Student: What is the target?

Tutor: It is the double-stranded RNA-binding domain of ribonuclease 3 from Actinobacillus succinogenes. The site is mostly helical, with adjoining loops and a hydrophobic patch bordered by charges.

Student: The target sequence is: DPKTRLQEYLQGKRLALPAYNVTDIQGEAHCQTFTVECHVENLDRTFVGVAGSRRKAEQVAAEQILKVLDI

The starting antibody Fv is: VH: QVQLVQSGAEVKKPGASVKVSCKASGYTFTYYDISWVRQAPGQGIEWMGWISPSSGTTNYAQKVQGRVTMTTDRSTSTAYMDLRSLRSDDTAVYYCARLSFYYSKNSNDYHRKAVWGQGTTVTVSS VL: DVVMTQSPLSLPVTLGQPASISCRSSQSLLVLGDINLLNWFQQRPGQSPRRLIYKASNRESGVPDRFSGSGSGTDFTLKISRVEAEDVGFYYCMQTLQDSYTFGGGTKVEIK

Folding the sequences together gives this model.
């Protein structure tokens, strides 16, 4: 789980946990698309996840962070 | 073995479009982003953008913003870069590349290795 | 965008001698206290680039140990301890701090 891995890494470094914010929701109630931004303290870059649920979008955003940091 | 194989050379006139393909094999396509770069004759490397096959998320370099579209087809493990409104200064070798990392704890050096396509020469001349 | 500046632009070297290439960024590439988001690439004549170094100092698999990377923050160095004929080509640094990746202008290494 990419959210869990990111959280564990940041906790091990004694850094703040990631902040996830929904920035857009598109579509009808049964077929929505969520856009989530993930912010990490001391990482001046916003990572974006897009998925059919908030939870999945957060996981996508965390995954993008892991792909860059190799952690 | 991990490979990125690109489509063949193209000759275009100014104002036309070009679509370069990049077929991935030997790894799970959705695990890594695909970056596109280009290199004009005798020049350095210029990054054009990347796409995440898992989410469809893209990010484009400002210089090509508005003229480029990057897509993927997960069923064929193929990435595409479509550059429109071509100008003579778009003449370059275009590369796709896997530059991101796999986040799994079980990854080895093979899963970290950057991989580049062989390049696609695009010539734009009047 | 983060500006990446390489020096020298051209580096003629004698076989068996060391070579050193500098890369400076317009802002710090250090994140999370210990990760520098800086890569080094080699492009031999007529070939696609290949990555030599990731996260400033980690050698990619299959890259000879004569290549090493060092530096942190805004100043980075790629060293070749003993240049071989196969090391001729262009070398580029690249940052992944931001969504919009940027390369340095390149350094041509050639045997004199």
């Amino acid at each position: 789980d990419p959210k869990t891995r990111l959280q564990e890494y940041l906790q091990g470094k004694r850094l703040a946990l990631p902040a996830y914010n929904v920035t857009d929701i598109q579509g009808e109630a049964h077929c929505q698309t969520f856009t989530v931004e993930c912010h990490v303290e001391n990482l001046d870059r916003t990572f974006v996840g897009v998925a059919g649920s908030r939870r999945k979008a957060e996981q996508v955003a965390a995954e993008q962070i892991l792909k860059v940091l190799d952690i | 073995q991990v490979q990125l194989v690109q489509s063949g050379a193209e000759v275009k006139k100014p104002g036309a479009s070009v679509k370069v393909s990049c077929k991935a094999s030997g790894y799970t396509f959705t695990y890594y982003d695909i970056s596109w770069v280009r290199q004009a004759p005798g020049q350095g490397i210029e990054w054009m953008g990347w796409i995440s096959p898992s989410s469809g998320t893209t990010n484009y370099a400002q210089k090509v913003q508005g003229r480029v579209t990057m897509t993927t087809d997960r069923s064929t493990s193929t990435a595409y870069m479509d550059l429109r409104s071509l100008r003579s200064d778009d003449t370059a070798v275009y590369y796709c590349a896997r530059l991101s990392f796999y986040y799994s704890k079980n990854s080895n050096d093979y899963h970290r290795k950057a991989v580049w396509g062989q390049g696609t020469t695009v010539t734009v001349s009047s | 965008d983060v500006v990446m500046t390489q020096s020298p632009l051209s580096l003629p070297v004698t076989l068996g001698q060391p070579a050193s290439i500098s890369c400076r960024s317009s802002q710090s590439l250090l994140v999370l206290g210990d990760i520098n988001l800086l890569n080094w690439f080699q492009q031999r004549p007529g070939q696609s680039p290949r990555r030599l170094i990731y996260k400033a100092s980690n050698r990619e698999s299959g890259v000879p140990d004569r290549f090493s990377g060092s530096g942190s923050g805004t100043d980075f160095t790629l060293k070749i301890s003993r240049v071989e004929a196969e090391d001729v080509g262009f070398y580029y640094c690249m940052q992944t701090l931001q969504d919009s990746y940027t390369f340095g202008g390149g350094t041509k290494v050639e045997i004199k």

How do they meet?

Tutor: Every structure here is computed, and every verdict on binding comes from a prediction rather than a measurement. Numbering is sequential along each chain; H: and L: mark the antibody's heavy and light chains, and target residues have no prefix.

CDR-L1 covers the hydrophobic Y9, L10, L15, L43, V68 and L69. Salt bridges join H:D33 to K67, L:D34 to K13, L:D99 to R45, and both H:R112 and L:K55 to D70.

Student: What does the first trial, H:Y31E+L:Y54W+L:D99S, do?

Tutor: Predicted affinity is lower, so the start remains the incumbent. Tryptophan at framework position L:54 rests more fully against D70, while H:E31 only grazes E63 and K67. Neutral L:S99 gives up the R45 salt bridge, and H:F101 loses its backbone hydrogen bond with K67. These losses may outweigh the added packing.

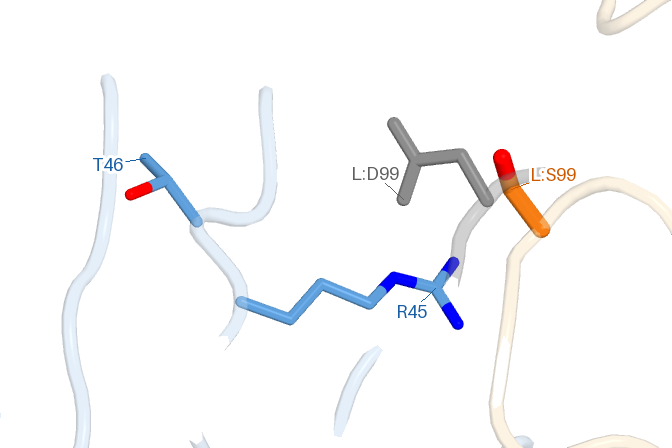
L:D99S beside R45 and T46, with the old side chain gray, the new one orange and target residues blue. Only one of the repeated predictions is pictured each time, with dashes for its possible hydrogen bonds; only those that persist from model to model count as bonds in the text.

Student: And H:S104N+L:I35M+L:L97E?

Tutor: It is a far poorer predicted binder. L:I35 lies against Y9 and L69, where flexible methionine might fit less snugly; the other two positions only skim R5 and R45. The variant has no reliable placement on the target, so its new contacts are unknown.

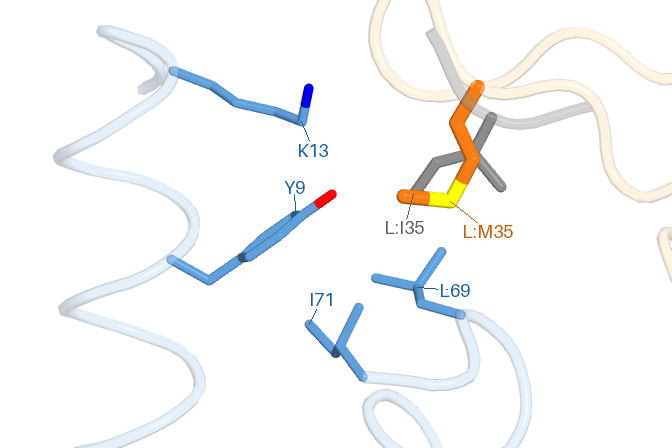
L:I35M with Y9, K13, L69 and I71.

Student: What about H:F101Y+L:Y54N+L:D99S?

Tutor: The predicted effect is strongly negative, and the binding geometry is uncertain. H:F101, in CDR-H3, sits against K67 and D70, and tyrosine adds a hydroxyl needing room and a partner. The charge facing R45 also goes, and the ring near D70 at L:54. The causes cannot be separated.

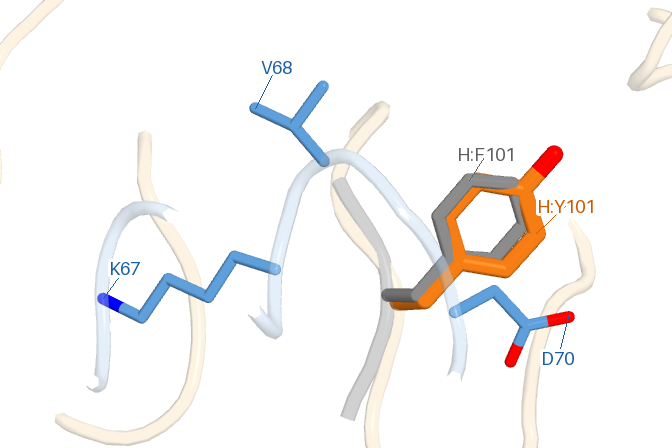
H:F101Y overlaid on the incumbent's pose, with K67, V68 and D70.

Student: How does H:S52Q+L:I35L+L:K55Y fare?

Tutor: It is expected to hurt badly, with no dependable model of the complex. L:K55, in CDR-L2, pairs with D70's charge and hydrogen bonds to the L69 and D70 backbone, a combination tyrosine cannot reproduce. Lengthening H:S52 may also disturb its hydrogen bond to Q64, while leucine reshapes the contact with Y9.

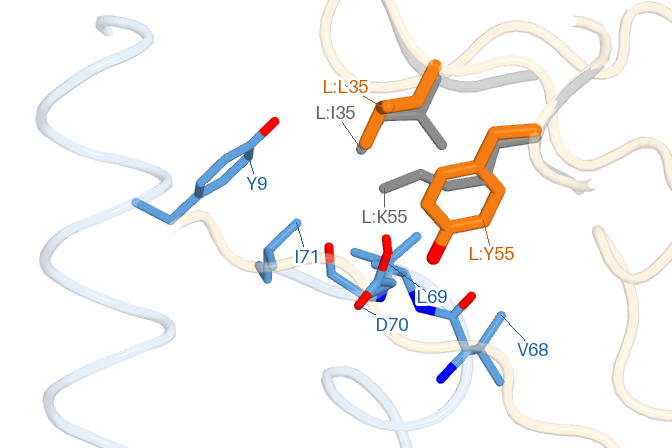
L:K55Y and L:I35L overlaid on the incumbent's pose, with Y9, V68, L69 and D70.

Student: What comes of H:Y103K+L:L32M+L:K55L?

Tutor: Predicted affinity is much lower, and the placement is unresolved. Leucine at L:55 offers D70 no charge. Methionine alters the shape that L:L32 fits against Y9, L10 and L15, and H:K103 could bring like charges together near R5.

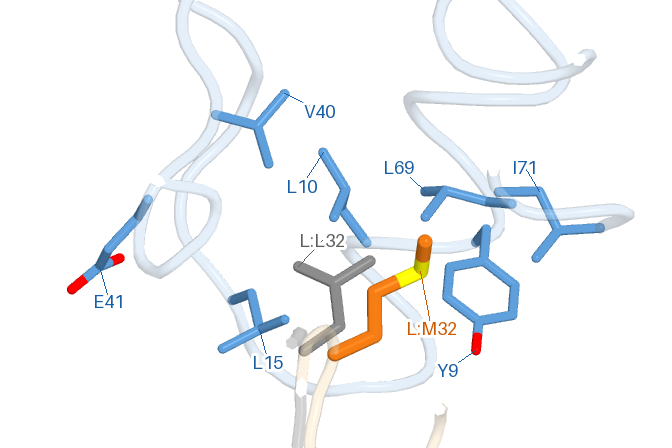
L:L32M overlaid on the incumbent's pose, with Y9, L10, L15 and L69.

Student: And H:Y103E+L:L32R+L:Q98W?

Tutor: This is a much poorer predicted binder, without a trustworthy pose. Arginine at L:32 would put a charge into the hydrophobic patch, which is usually costly. However, H:103 also loses its ring near R5 and L66, and L:98 gains bulk near R45.

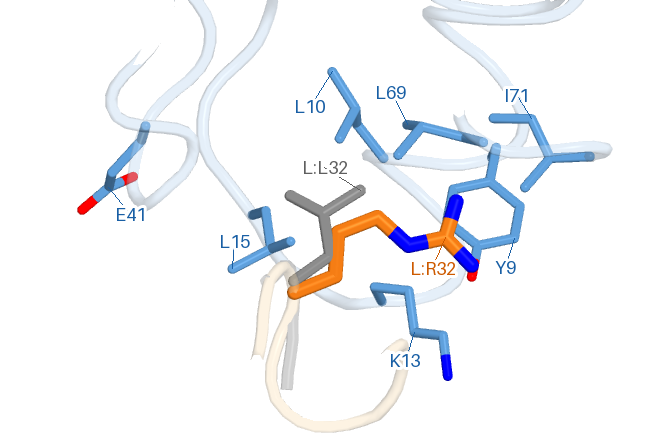
L:L32R overlaid on the incumbent's pose, with Y9, L10, K13 and L15.

Student: What happens with H:F101S+L:D34L+L:K55R?

Tutor: The predicted effect is heavily negative, and no pose is convincing. L:D34L removes the acid that pairs with K13, and serine replaces the ring beside K67. Arginine keeps the charge at L:55, though its broader tip may not reproduce lysine's hydrogen bonds.

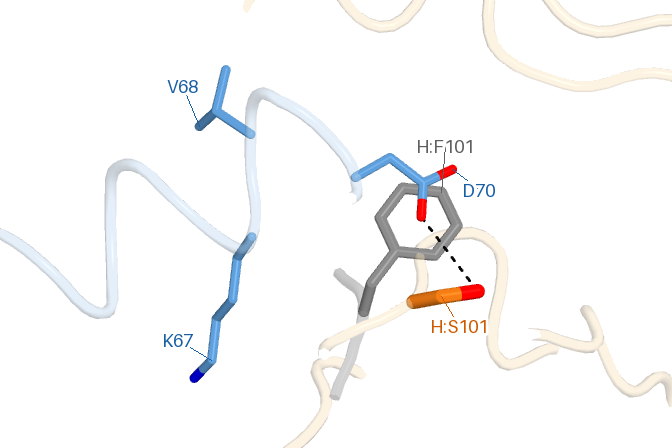
H:F101S with K67, V68 and D70.

Student: Where does H:Y32H+L:L37Y+L:D99N land?

Tutor: Predicted affinity is far lower, with the arrangement left in doubt. L:L37 nestles against V68 and L69, where tyrosine may be too large. Asparagine removes the charge facing R45, while H:Y32 has only a glancing contact with K67 to lose.

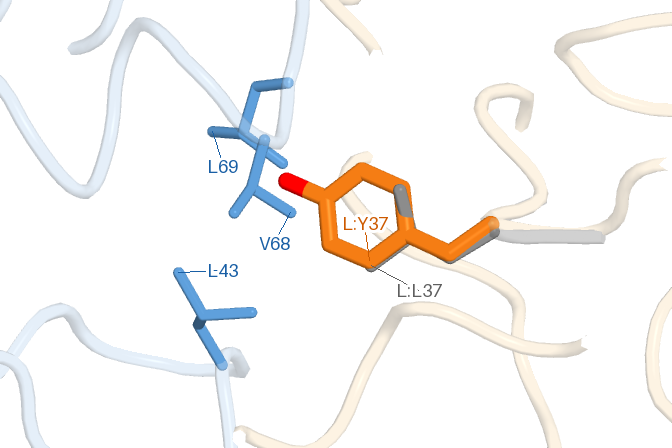
L:L37Y overlaid on the incumbent's pose, with L43, V68 and L69.

Student: What of H:D33N+H:Y103F+L:L32F?

Tutor: The set is expected to hurt greatly, and yields no credible pose. Each swap looks conservative, but asparagine at H:33 cannot form the K67 salt bridge, H:103 loses its hydroxyl, and a flat ring at L:32 may suit the patch less than branched leucine.

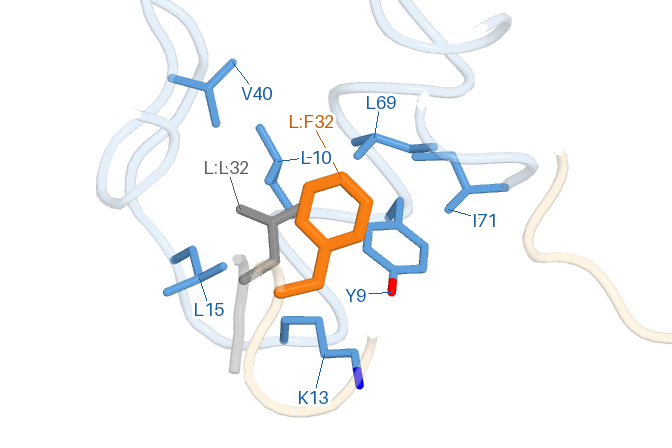
L:L32F overlaid on the incumbent's pose, with Y9, L10, L15 and L69.

Student: And H:Y32E+H:F101Y+H:R112K?

Tutor: It is a far poorer predicted binder, with no settled position. H:R112 both leans on D70 and pairs with its charge; lysine is shorter and has fewer hydrogen bond donors. With a new acid at H:32 and added bulk at H:101, both near K67, the cause stays open.

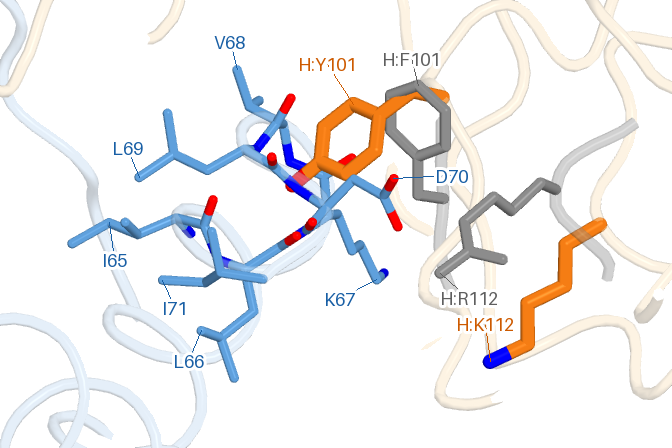
H:F101Y and H:R112K overlaid on the incumbent's pose, with K67, V68 and D70.

Student: What does H:F101A+H:S104G+H:K105P do?

Tutor: Predicted affinity is higher, and this becomes the incumbent. H:A101 keeps the backbone hydrogen bond with K67 and the packing against K67 and D70, so the ring appears dispensable. H:G104 forms a backbone hydrogen bond to R5, and H:P105 brushes D1, where lysine had no lasting contact.

H:D33 and H:Y103 now press against K67, and L:L32 bonds backbone to backbone with N42, although H:S100 slips off K67, and L:I35 and L:L37 off L69. Flexible glycine and rigid proline may help reshape CDR-H3, but no swap can be credited alone.

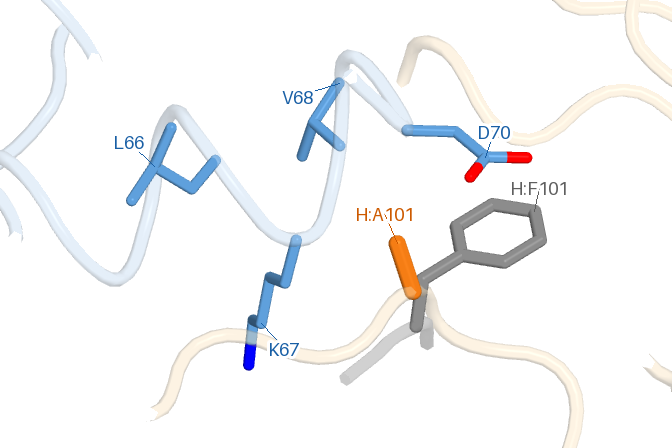
H:F101A with L66, K67, V68 and D70.

Student: On that incumbent, what about L:V31W+L:D34W+L:L37V?

Tutor: The predicted effect is sharply negative, and the pose is unreliable. Tryptophan may crowd L43 where L:V31 fits, and at L:34 it removes the K13 salt bridge. Shorter valine at L:37 may fall short of V68.

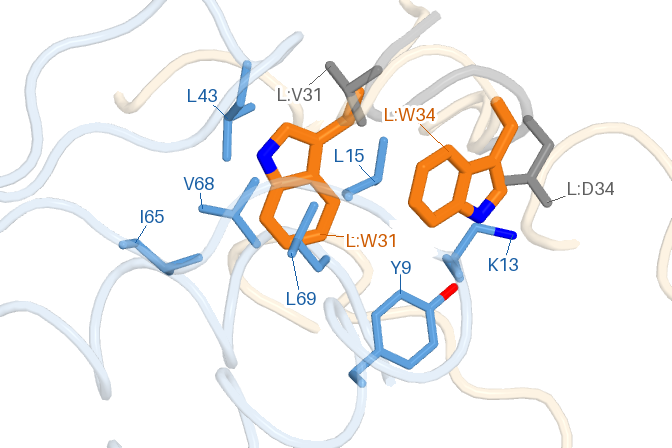
L:V31W and L:D34W overlaid on the incumbent's pose, with Y9, K13, L15 and L43.

Student: And H:W50L+L:Y54K+L:T96N?

Tutor: It is a better predicted binder and takes over as incumbent, with all three swaps carried forward. L:K54 forms a salt bridge with D70, which tyrosine only grazed. H:L50 gives up tryptophan's contact with K67, and L:N96 lightly touches R45 as well as V68.

In CDR-H2, H:S54 gains a hydrogen bond to E63 and H:S55 settles against V60, while H:S100 returns to K67. The new charge pair plausibly contributes, as may the resettled loop. L:I35 leaves Y9 and the salt bridge from L:D99 to R45 disappears, so neither seems essential here.

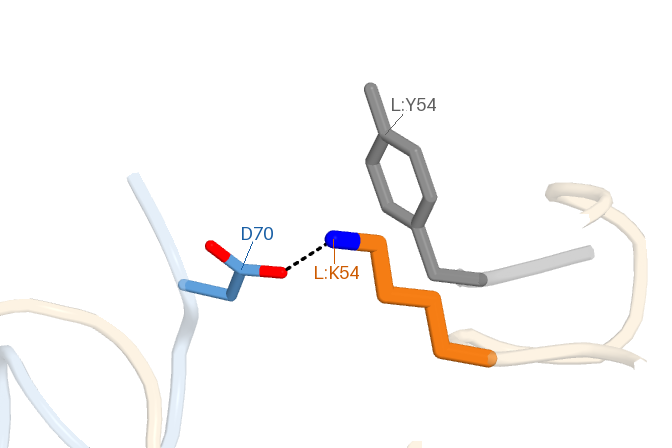
L:Y54K with D70.

Student: How about H:T57D+L:K54N+L:N96F?

Tutor: Predicted affinity is much lower than the incumbent's, with no firm placement. Asparagine at L:54 cannot keep the D70 salt bridge. Phenylalanine may crowd V68, and H:57 gains a charge beside V60 and Q64.

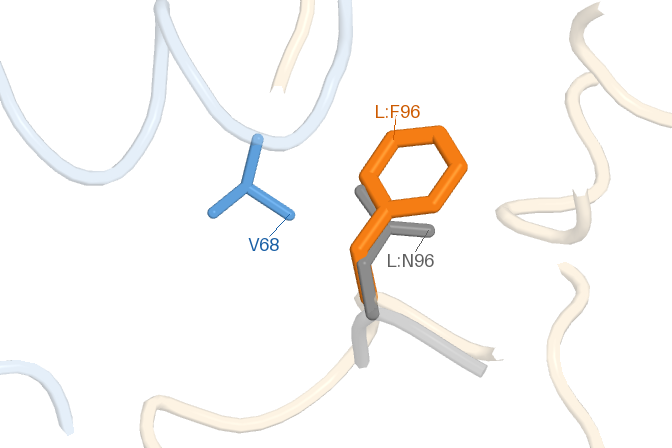
L:N96F overlaid on the incumbent's pose, with V68.

Student: What does H:Y31S+H:T57S+L:D34T do?

Tutor: It is expected to hurt considerably, so the incumbent stays. L:T34 merely brushes K13, without aspartate's salt bridge. H:S31 still skims K67, but H:S57 loses its slight contact with V60 and Q64. H:S54, H:S55 and H:S100 also let go of E63, V60 and K67. New packing by H:Y103 against R5 and L:I35 against L69 apparently fails to compensate.

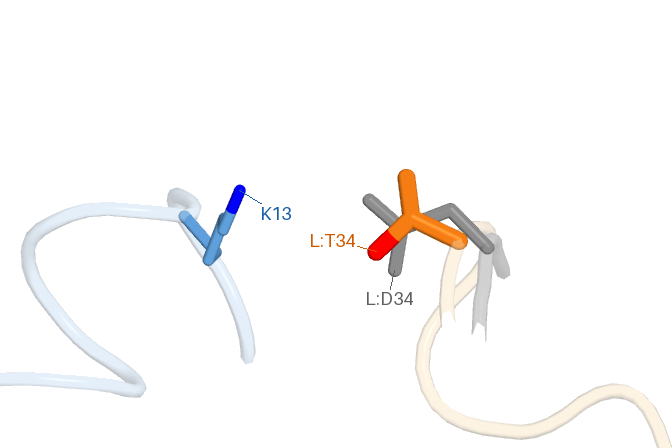
L:D34T with K13.

Student: Which design is best overall?

Tutor: The one combining H:F101A+H:S104G+H:K105P with H:W50L+L:Y54K+L:T96N. It is a far better predicted binder than the start, and its interface is modelled with confidence.

Its sequence is: VH: QVQLVQSGAEVKKPGASVKVSCKASGYTFTYYDISWVRQAPGQGIEWMGLISPSSGTTNYAQKVQGRVTMTTDRSTSTAYMDLRSLRSDDTAVYYCARLSAYYGPNSNDYHRKAVWGQGTTVTVSS VL: DVVMTQSPLSLPVTLGQPASISCRSSQSLLVLGDINLLNWFQQRPGQSPRRLIKKASNRESGVPDRFSGSGSGTDFTLKISRVEAEDVGFYYCMQNLQDSYTFGGGTKVEIK

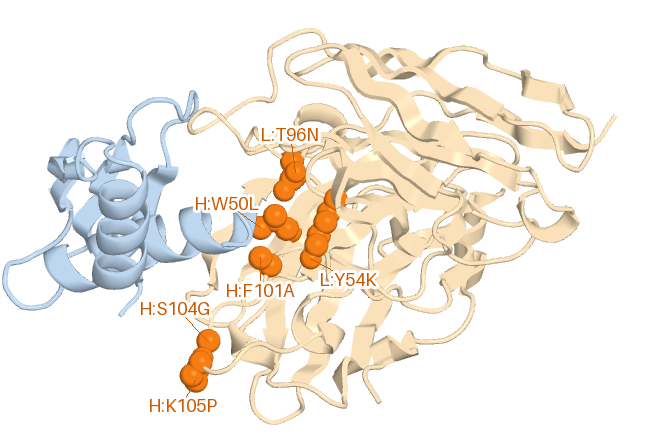
The whole final complex, with the target pale blue, the binder pale orange and side chains that differ from the start as orange spheres.

Student: So what does this target want from a binder?

Tutor: The predictions favor complementary charges around a closely fitted hydrophobic patch. That means acids at H:33 for K67 and L:34 for K13, and bases at H:112, L:54 and L:55 around D70, with L:K55 bonding to the target's backbone. Moderate aliphatic side chains suit the patch: L:V31 against L43, L:L32 against Y9, L10, L15 and L69, and L:L37 against V68.

In CDR-H3 they favor alanine at H:101, with its backbone bonded to K67, together with H:G104 and H:P105, while H:Y103 lies across P2, E63, L66 and K67. Small serines at H:54 and H:55 meet E63 and V60.

They argue against removing those charges, or putting bulky rings or a buried charge into the patch. Since every trial combines swaps, each preference for a single position remains an inference.